Researcher: The target is a bacterial archease domain-containing protein, possibly just one domain of it, and the binder is a 65-residue minibinder.

Target sequence: MGFKDPDFSYIDHTADLGIVVRGGSLKELFEAAAGALTRLMIHGAPPGQERRSHLTLHGDDPADLMVRFLGEILYLFEGEHRILKGVSVDSVSSSNLSATLETVPFDEGRIEIVNEIKAVTYHGSEVAEKQGHWEARIIFDL

Starting binder: MEFVEAEEIRSLEDFLERFPSYRKRAEPLGGVTDLDELFAGVTWTIDDGEESPYARVRRHLRELR

Predicted complex (target, then binder):
């Protein structure tokens, strides 16, 4: 389990850190968002003892679900000191997500912190289907 | 880098200060006083039998009461 190269780009002219993430399906969109967040937080992917975890989420709509999902990944890093190494979304709908995550311990000697992301915000956040694909606009507080 | 240990969290408000993403969740609830309401709809299961992220924080905060 690992990450496919996430399809995302930066939002110009924002004072915070903002990205647009793209995927061919909701599953691919959430997987790409997790990969993008990880790439924004750290560089490096050292070997370490992998831990497999399962996450089930309920949210009000796809944007709420996305914010909650990424917030959980942020909490794993800041609260549990683990780096996301891979994710597989097992199921996802407009209001529910089930995912399998693989993490490794943070190793300060092997992993460089790029951005100290404080929060995933609801302001400006959007998840929408566009012309046969999905896009998410995600704004992070630094 | 500021890492947060569950045992360092002193209150629900302290948790919200350290993890601001959760503060927006609390606003519609009118000042949440129950951790189960704040963490509703989130379930973690860890394959190696380790305590889940939320279980540790929830237990710690309840023990402070």
């Amino acid at each position: 389990m690992g990450f496919k190269d996430p399809d995302f780009s930066y939002i110009d002219h924002t004072a915070d850190l903002g990205i647009v993430v793209r995927g061919g399906s909701l599953k691919e969109l959430f997987e790409a968002a997790a990969g993008a967040l990880t790439r924004l937080m750290i560089h490096g992917a050292p070997p370490g003892q992998e831990r497999r975890s399962h996450l089930t989420l309920h949210g009000d709509d796809p944007a709420d679900l996305m914010v909650r999902f990424l917030g959980e990944i942020l909490y794993l890093f800041e609260g549990e000191h683990r780096i996301l190494k891979g994710v597989s979304v097992d199921s996802v709908s407009s209001s529910n997500l089930s995912a399998t995550l693989e993490t490794v311990p943070f190793d300060e000697g092997r992993i460089e912190i790029v951005n100290e992301i404080k929060a995933v915000t609801y302001h400006g956040s959007e998840v929408a289907e566009k012309q046969g694909h999905w896009e998410a606009r995600i704004i992070f507080d630094l | 880098m500021e890492f947060v240990e569950a045992e360092e969290i002193r209150s629900l408000e302290d948790f919200l200060e350290r993890f601001p993403s959760y503060r927006k969740r609390a606003e519609p609830l009118g000042g949440v006083t129950d951790l189960d309401e704040l963490f509703a709809g989130v379930t973690w299961t860890i394959d190696d039998g380790e305590e889940s992220p939320y279980a540790r924080v929830r237990r710690h905060l309840r023990e402070l009461r």

Where does the binder sit?

Modeller: Its strand pairs with the target strand spanning R52 to H58, while its loops and helices cover the target helix carrying E72 and Y75 and reach toward V120. All structures and effects on binding here are computed, not measured.

Researcher: What does M1N do?

Modeller: The modelled interaction is about the same, so the starting binder remains the incumbent, the best design so far and the base for each new one. Asparagine at this terminal loop position keeps methionine's contact with target I113 but exchanges F77 for E116, apparently an even trade.

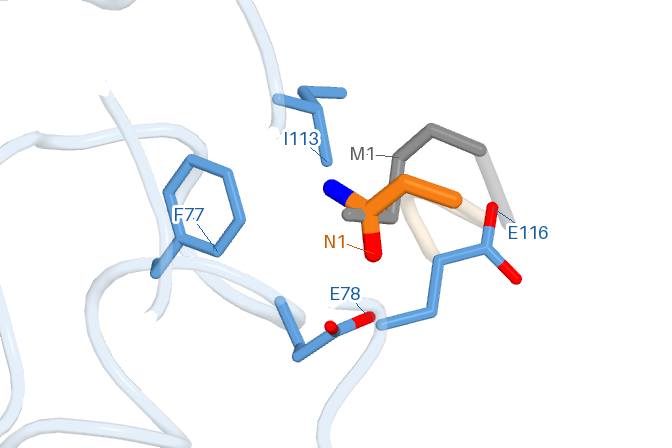
M1N beside target F77, I113 and E116, with the old side chain gray, the new one orange and target residues blue. Throughout, dashed lines are the polar contacts of just the one model drawn; a bond that most other predictions lack is treated as absent in the text.

Researcher: And E5S?

Modeller: Again the modelled interaction hardly changes, and the incumbent stays. The loop glutamate only grazes target H81 and serine makes no lasting contact, so there is probably little to lose.

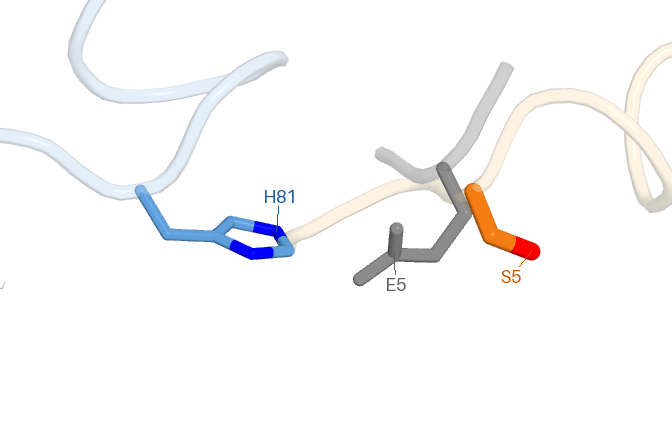
E5S shown with target H81.

Researcher: What about G41V with V57M?

Modeller: The modelled interaction gets weaker, and both are dropped. Binder G41, just before the strand, forms a backbone hydrogen bond with target H58 that valine loses. Helical position 57 only brushes target Y75 either way. Glycine may allow a backbone shape that valine resists, though the pair leaves the cause unresolved.

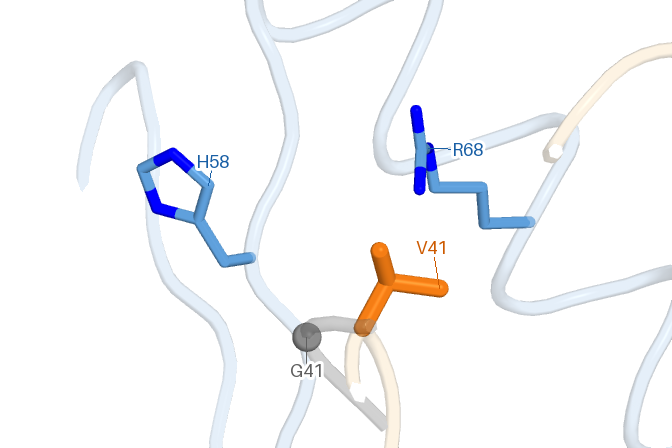
G41V beside target H58 and R68.

Researcher: How does V4I with F39L fare?

Modeller: It strengthens the modelled interaction and becomes the incumbent. Binder loop residue I4 keeps valine's backbone hydrogen bond to target E78 and adds one to H81. Helical position 39 has no stable target contact before or after. Elsewhere, target E80 gains a hydrogen bond with the binder's Y54 backbone and loses its salt bridge to binder R56. The new bonds may help, but neither substitution can be credited alone.

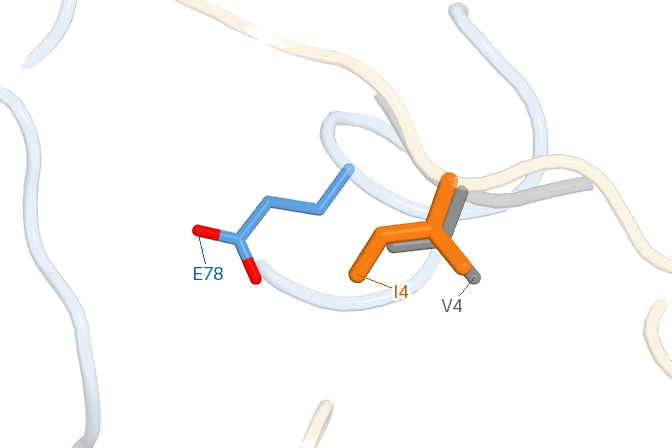
V4I beside target E78.

Researcher: What happens with F3Y and Y54F?

Modeller: These loop substitutions weaken the modelled interaction, so neither is kept. Binder F3 rests against target F77, H81 and F106, whereas tyrosine engages only H81. Binder F54 still lies against target E72 and Y75 but loses the hydrogen bonds to E72 and E80. Plausibly, a hydroxyl is added at a greasy patch and removed where a carboxylate accepts it.

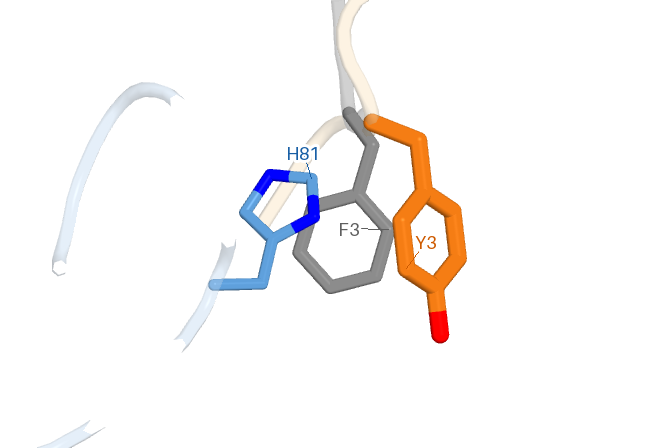
F3Y near target H81, with the old binder overlaid on the new pose.

Researcher: And V42I by itself?

Modeller: The modelled interaction is weaker, and valine stays. Both side chains reach from the binder strand to target L57 and E72, so the local contacts don't explain it. The extra bulk might shift the binder, since its Y22 loses contact with target Y75.

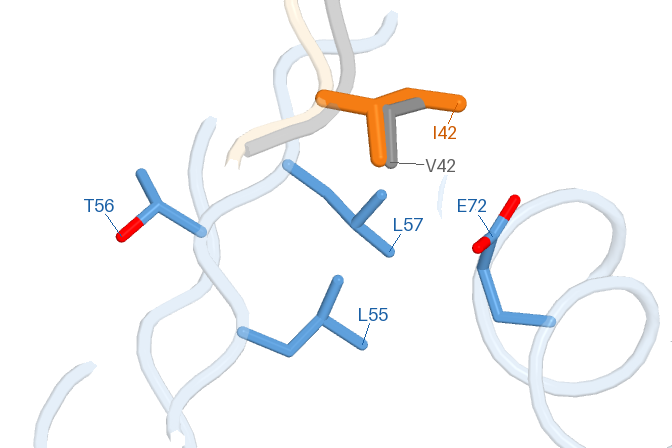
V42I among target L55, T56, L57 and E72.

Researcher: What comes of S21R with E50P?

Modeller: A weaker modelled interaction, leaving the incumbent in place. In the binder's second helix, S21 hydrogen-bonds to the target V120 backbone; arginine instead reaches target G71 and forms a salt bridge with E72. In the loop, proline removes binder E50's salt bridge to target R51. Either loss could outweigh the new contacts.

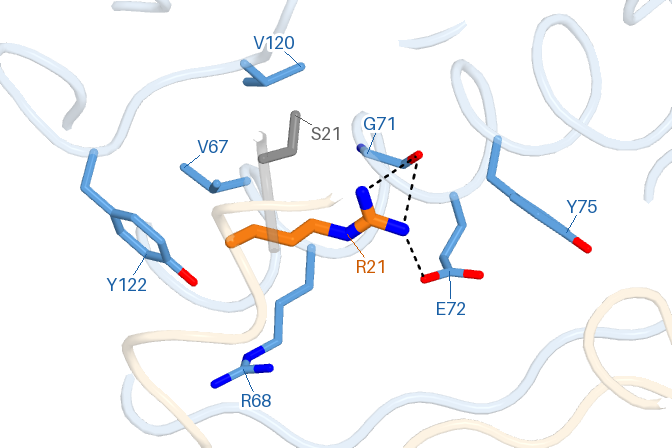
S21R with target G71, E72, Y75 and V120.

Researcher: What does F15G do?

Modeller: The modelled interaction gets far weaker, and the design is set aside. F15, in the binder's first helix, leans on target Y75, and glycine has no side chain to replace it. Hydrogen bonds to target E78 and V120 also disappear, suggesting that the ring helps hold the surrounding binder in position. Glycine may destabilize the helix too.

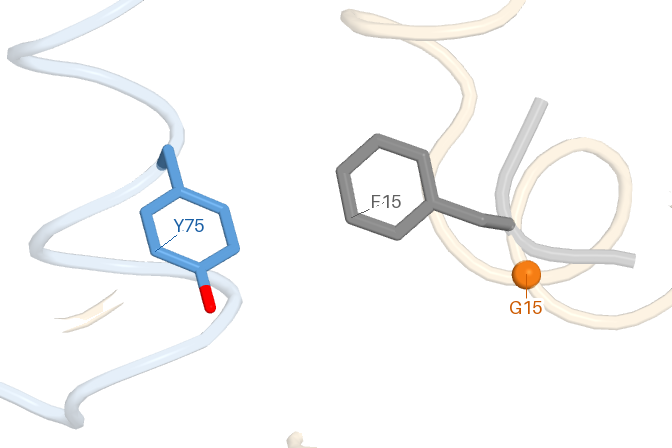
F15G beside target Y75.

Researcher: How about S21T?

Modeller: This makes the modelled interaction stronger and is carried forward. Threonine keeps serine's hydrogen bond to the target V120 backbone, so the contacts offer no clear explanation. Its extra methyl may steady the hydroxyl or fill a little space.

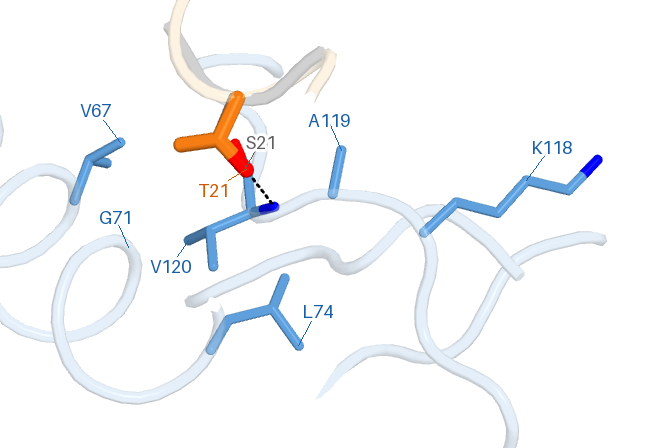
S21T with target L74, K118, A119 and V120.

Researcher: And I46K?

Modeller: The modelled interaction weakens, so the incumbent stands. Isoleucine on the binder strand sits against target R51 and S53, while lysine only skims R52 and S53. A flexible positive side chain probably suits this arginine-rich stretch poorly.

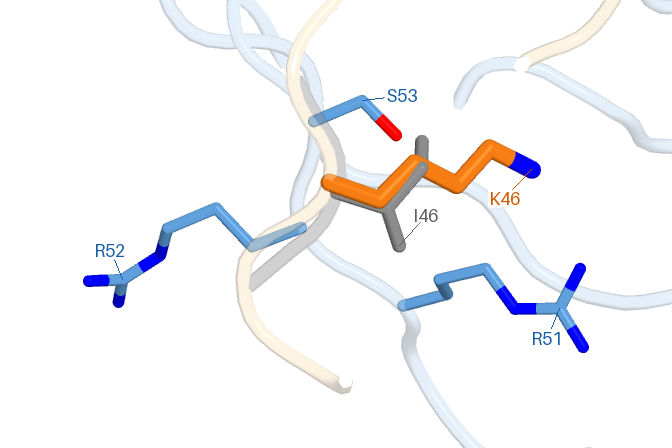
I46K beside target R51, R52 and S53.

Researcher: What about I46V?

Modeller: With valine the modelled interaction gets stronger, giving a new incumbent. It retains contact with target R51 but not S53, and binder D48 loses its salt bridge to R51. Those losses don't explain the gain. Perhaps valine keeps the strand-favoring branching that lysine lacks while fitting more easily than isoleucine.

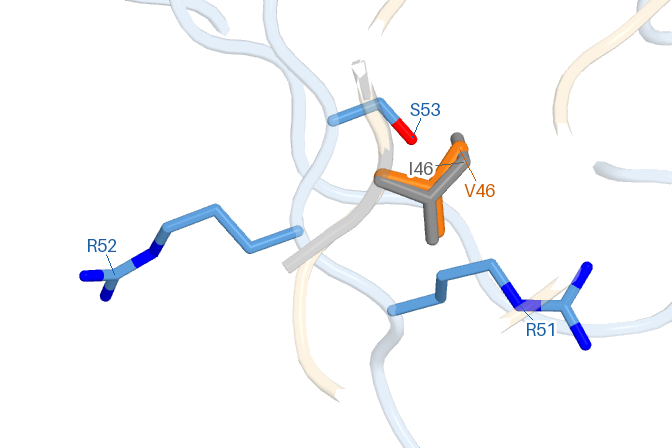
I46V beside target R51, R52 and S53.

Researcher: How does I4P with T21Q turn out?

Modeller: The modelled interaction is much weaker, and both are discarded. Proline, which has no backbone NH, loses binder I4's hydrogen bonds to target E78 and H81. Glutamine touches target A119 but gives up threonine's bond to V120. Both sites seem to lose an anchor, though their shares cannot be separated.

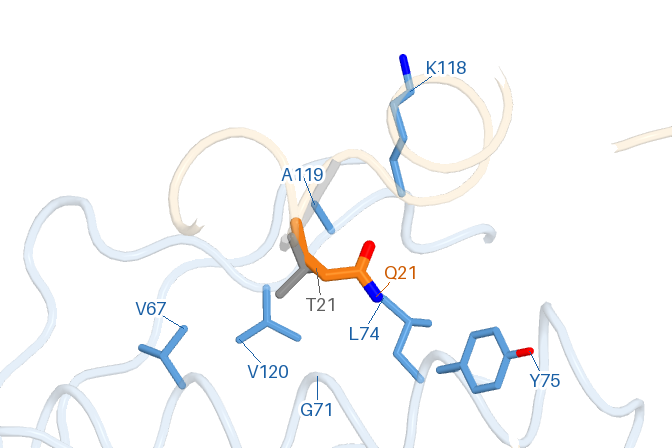
T21Q with target K118, A119 and V120.

Researcher: And P20A with Y54L?

Modeller: Together they weaken the modelled interaction, so the incumbent holds. Helical position 20 meets target K118 with either residue. At position 54, leucine keeps contact with target Y75 and E80 but loses tyrosine's packing and hydrogen bond with E72. This echoes Y54F and suggests that the hydroxyl matters, although neither design isolates it.

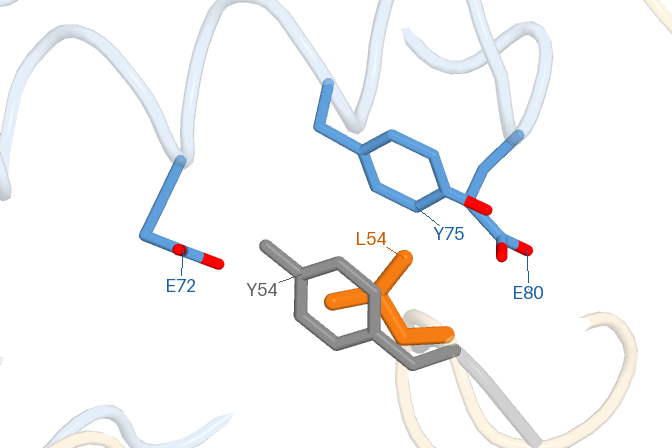
Y54L among target E72, Y75 and E80.

Researcher: What do E2R and P28K do?

Modeller: The modelled interaction grows stronger, and this design becomes the incumbent. Neither original residue has a persistent target contact. Binder R2, in the opening loop, merely brushes target E78, but K28, in the second helix, forms a salt bridge with target D60 and lies against D64 and Y122. Binder K24 also gains a salt bridge to target D141. Charge complementarity is a plausible reason, though the gain belongs to the pair.

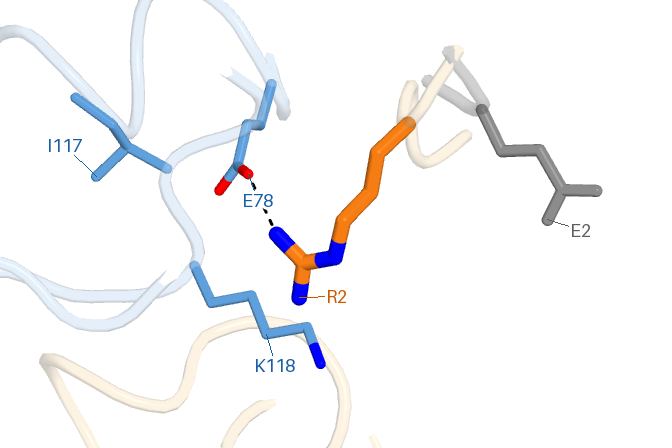
E2R with target E78, I117 and K118.

Researcher: How about T33A with V42T?

Modeller: The modelled interaction stays roughly level, and neither is adopted. Loop position 33 makes no regular target contact in either form. Threonine at 42 keeps valine's contact with target L57 but loses E72. Since it resembles valine in shape and isoleucine is larger, size may matter more here than polarity.

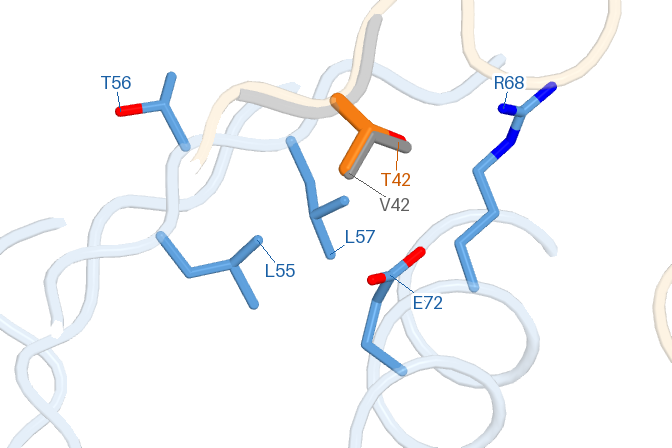
V42T among target L55, L57, R68 and E72.

Researcher: And D34S?

Modeller: There is no appreciable change in the modelled interaction, so the incumbent remains. Neither residue at this binder loop position engages the target consistently, which probably explains the tolerance.

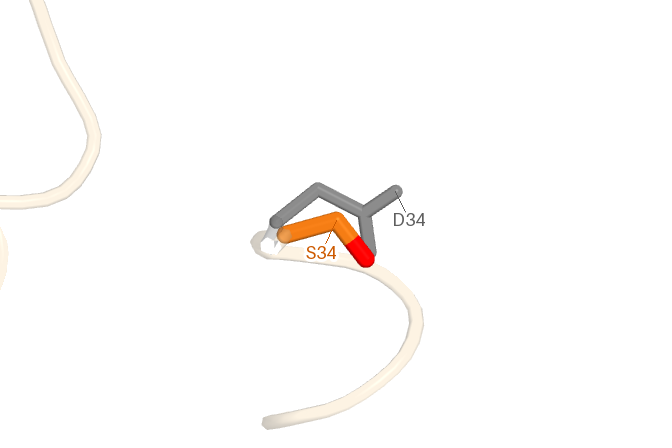
D34S, with no target residue near enough to be drawn.

Researcher: Which design is best overall?

Modeller: The one carrying E2R, V4I, S21T, P28K, F39L and I46V. Its modelled interaction is far stronger than the starting binder's, and its interface is predicted with confidence.

Final binder: MRFIEAEEIRSLEDFLERFPTYRKRAEKLGGVTDLDELLAGVTWTVDDGEESPYARVRRHLRELR

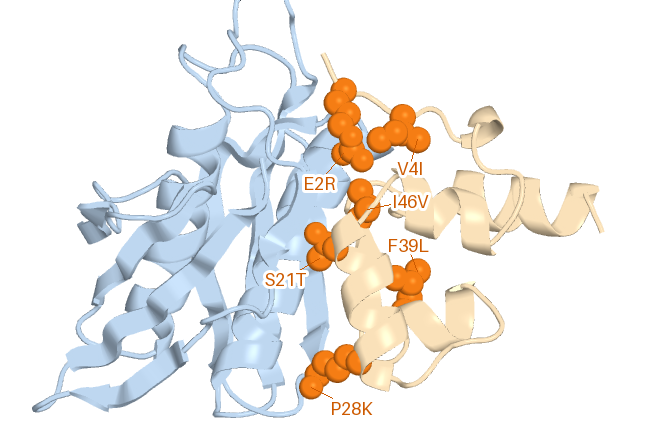
The final complex, with the target pale blue, the binder pale orange and side chains that differ from the start as orange spheres.

Researcher: So what does this target want from a binder?

Modeller: The predictions favor backbone pairing from binder G41, T43, T45 and D47 to the target strand, with compact, branched side chains at 42 and 46. Around the target helix they favor aromatics: binder F3 against target F77 and F106, binder F15 and F19 against target Y75, and binder Y22, W44 and Y54 hydrogen-bonding to target E72. Of those aromatics, only F15 is substituted alone, and the case for F19, Y22 and W44 rests on contacts.

They also favor a backbone at binder position 4 that can bond to target E78, a small hydroxyl side chain at 21, preferably threonine, for target V120, and possibly positive residues at 24, 25 and 28 facing the target's aspartates.

The predictions argue against removing binder F15's ring, enlarging V42 or placing lysine at 46. Less certainly, because the evidence comes from paired substitutions, they discourage replacing G41 or Y54, tyrosine at 3, long side chains at 21, and proline at 4 or 50.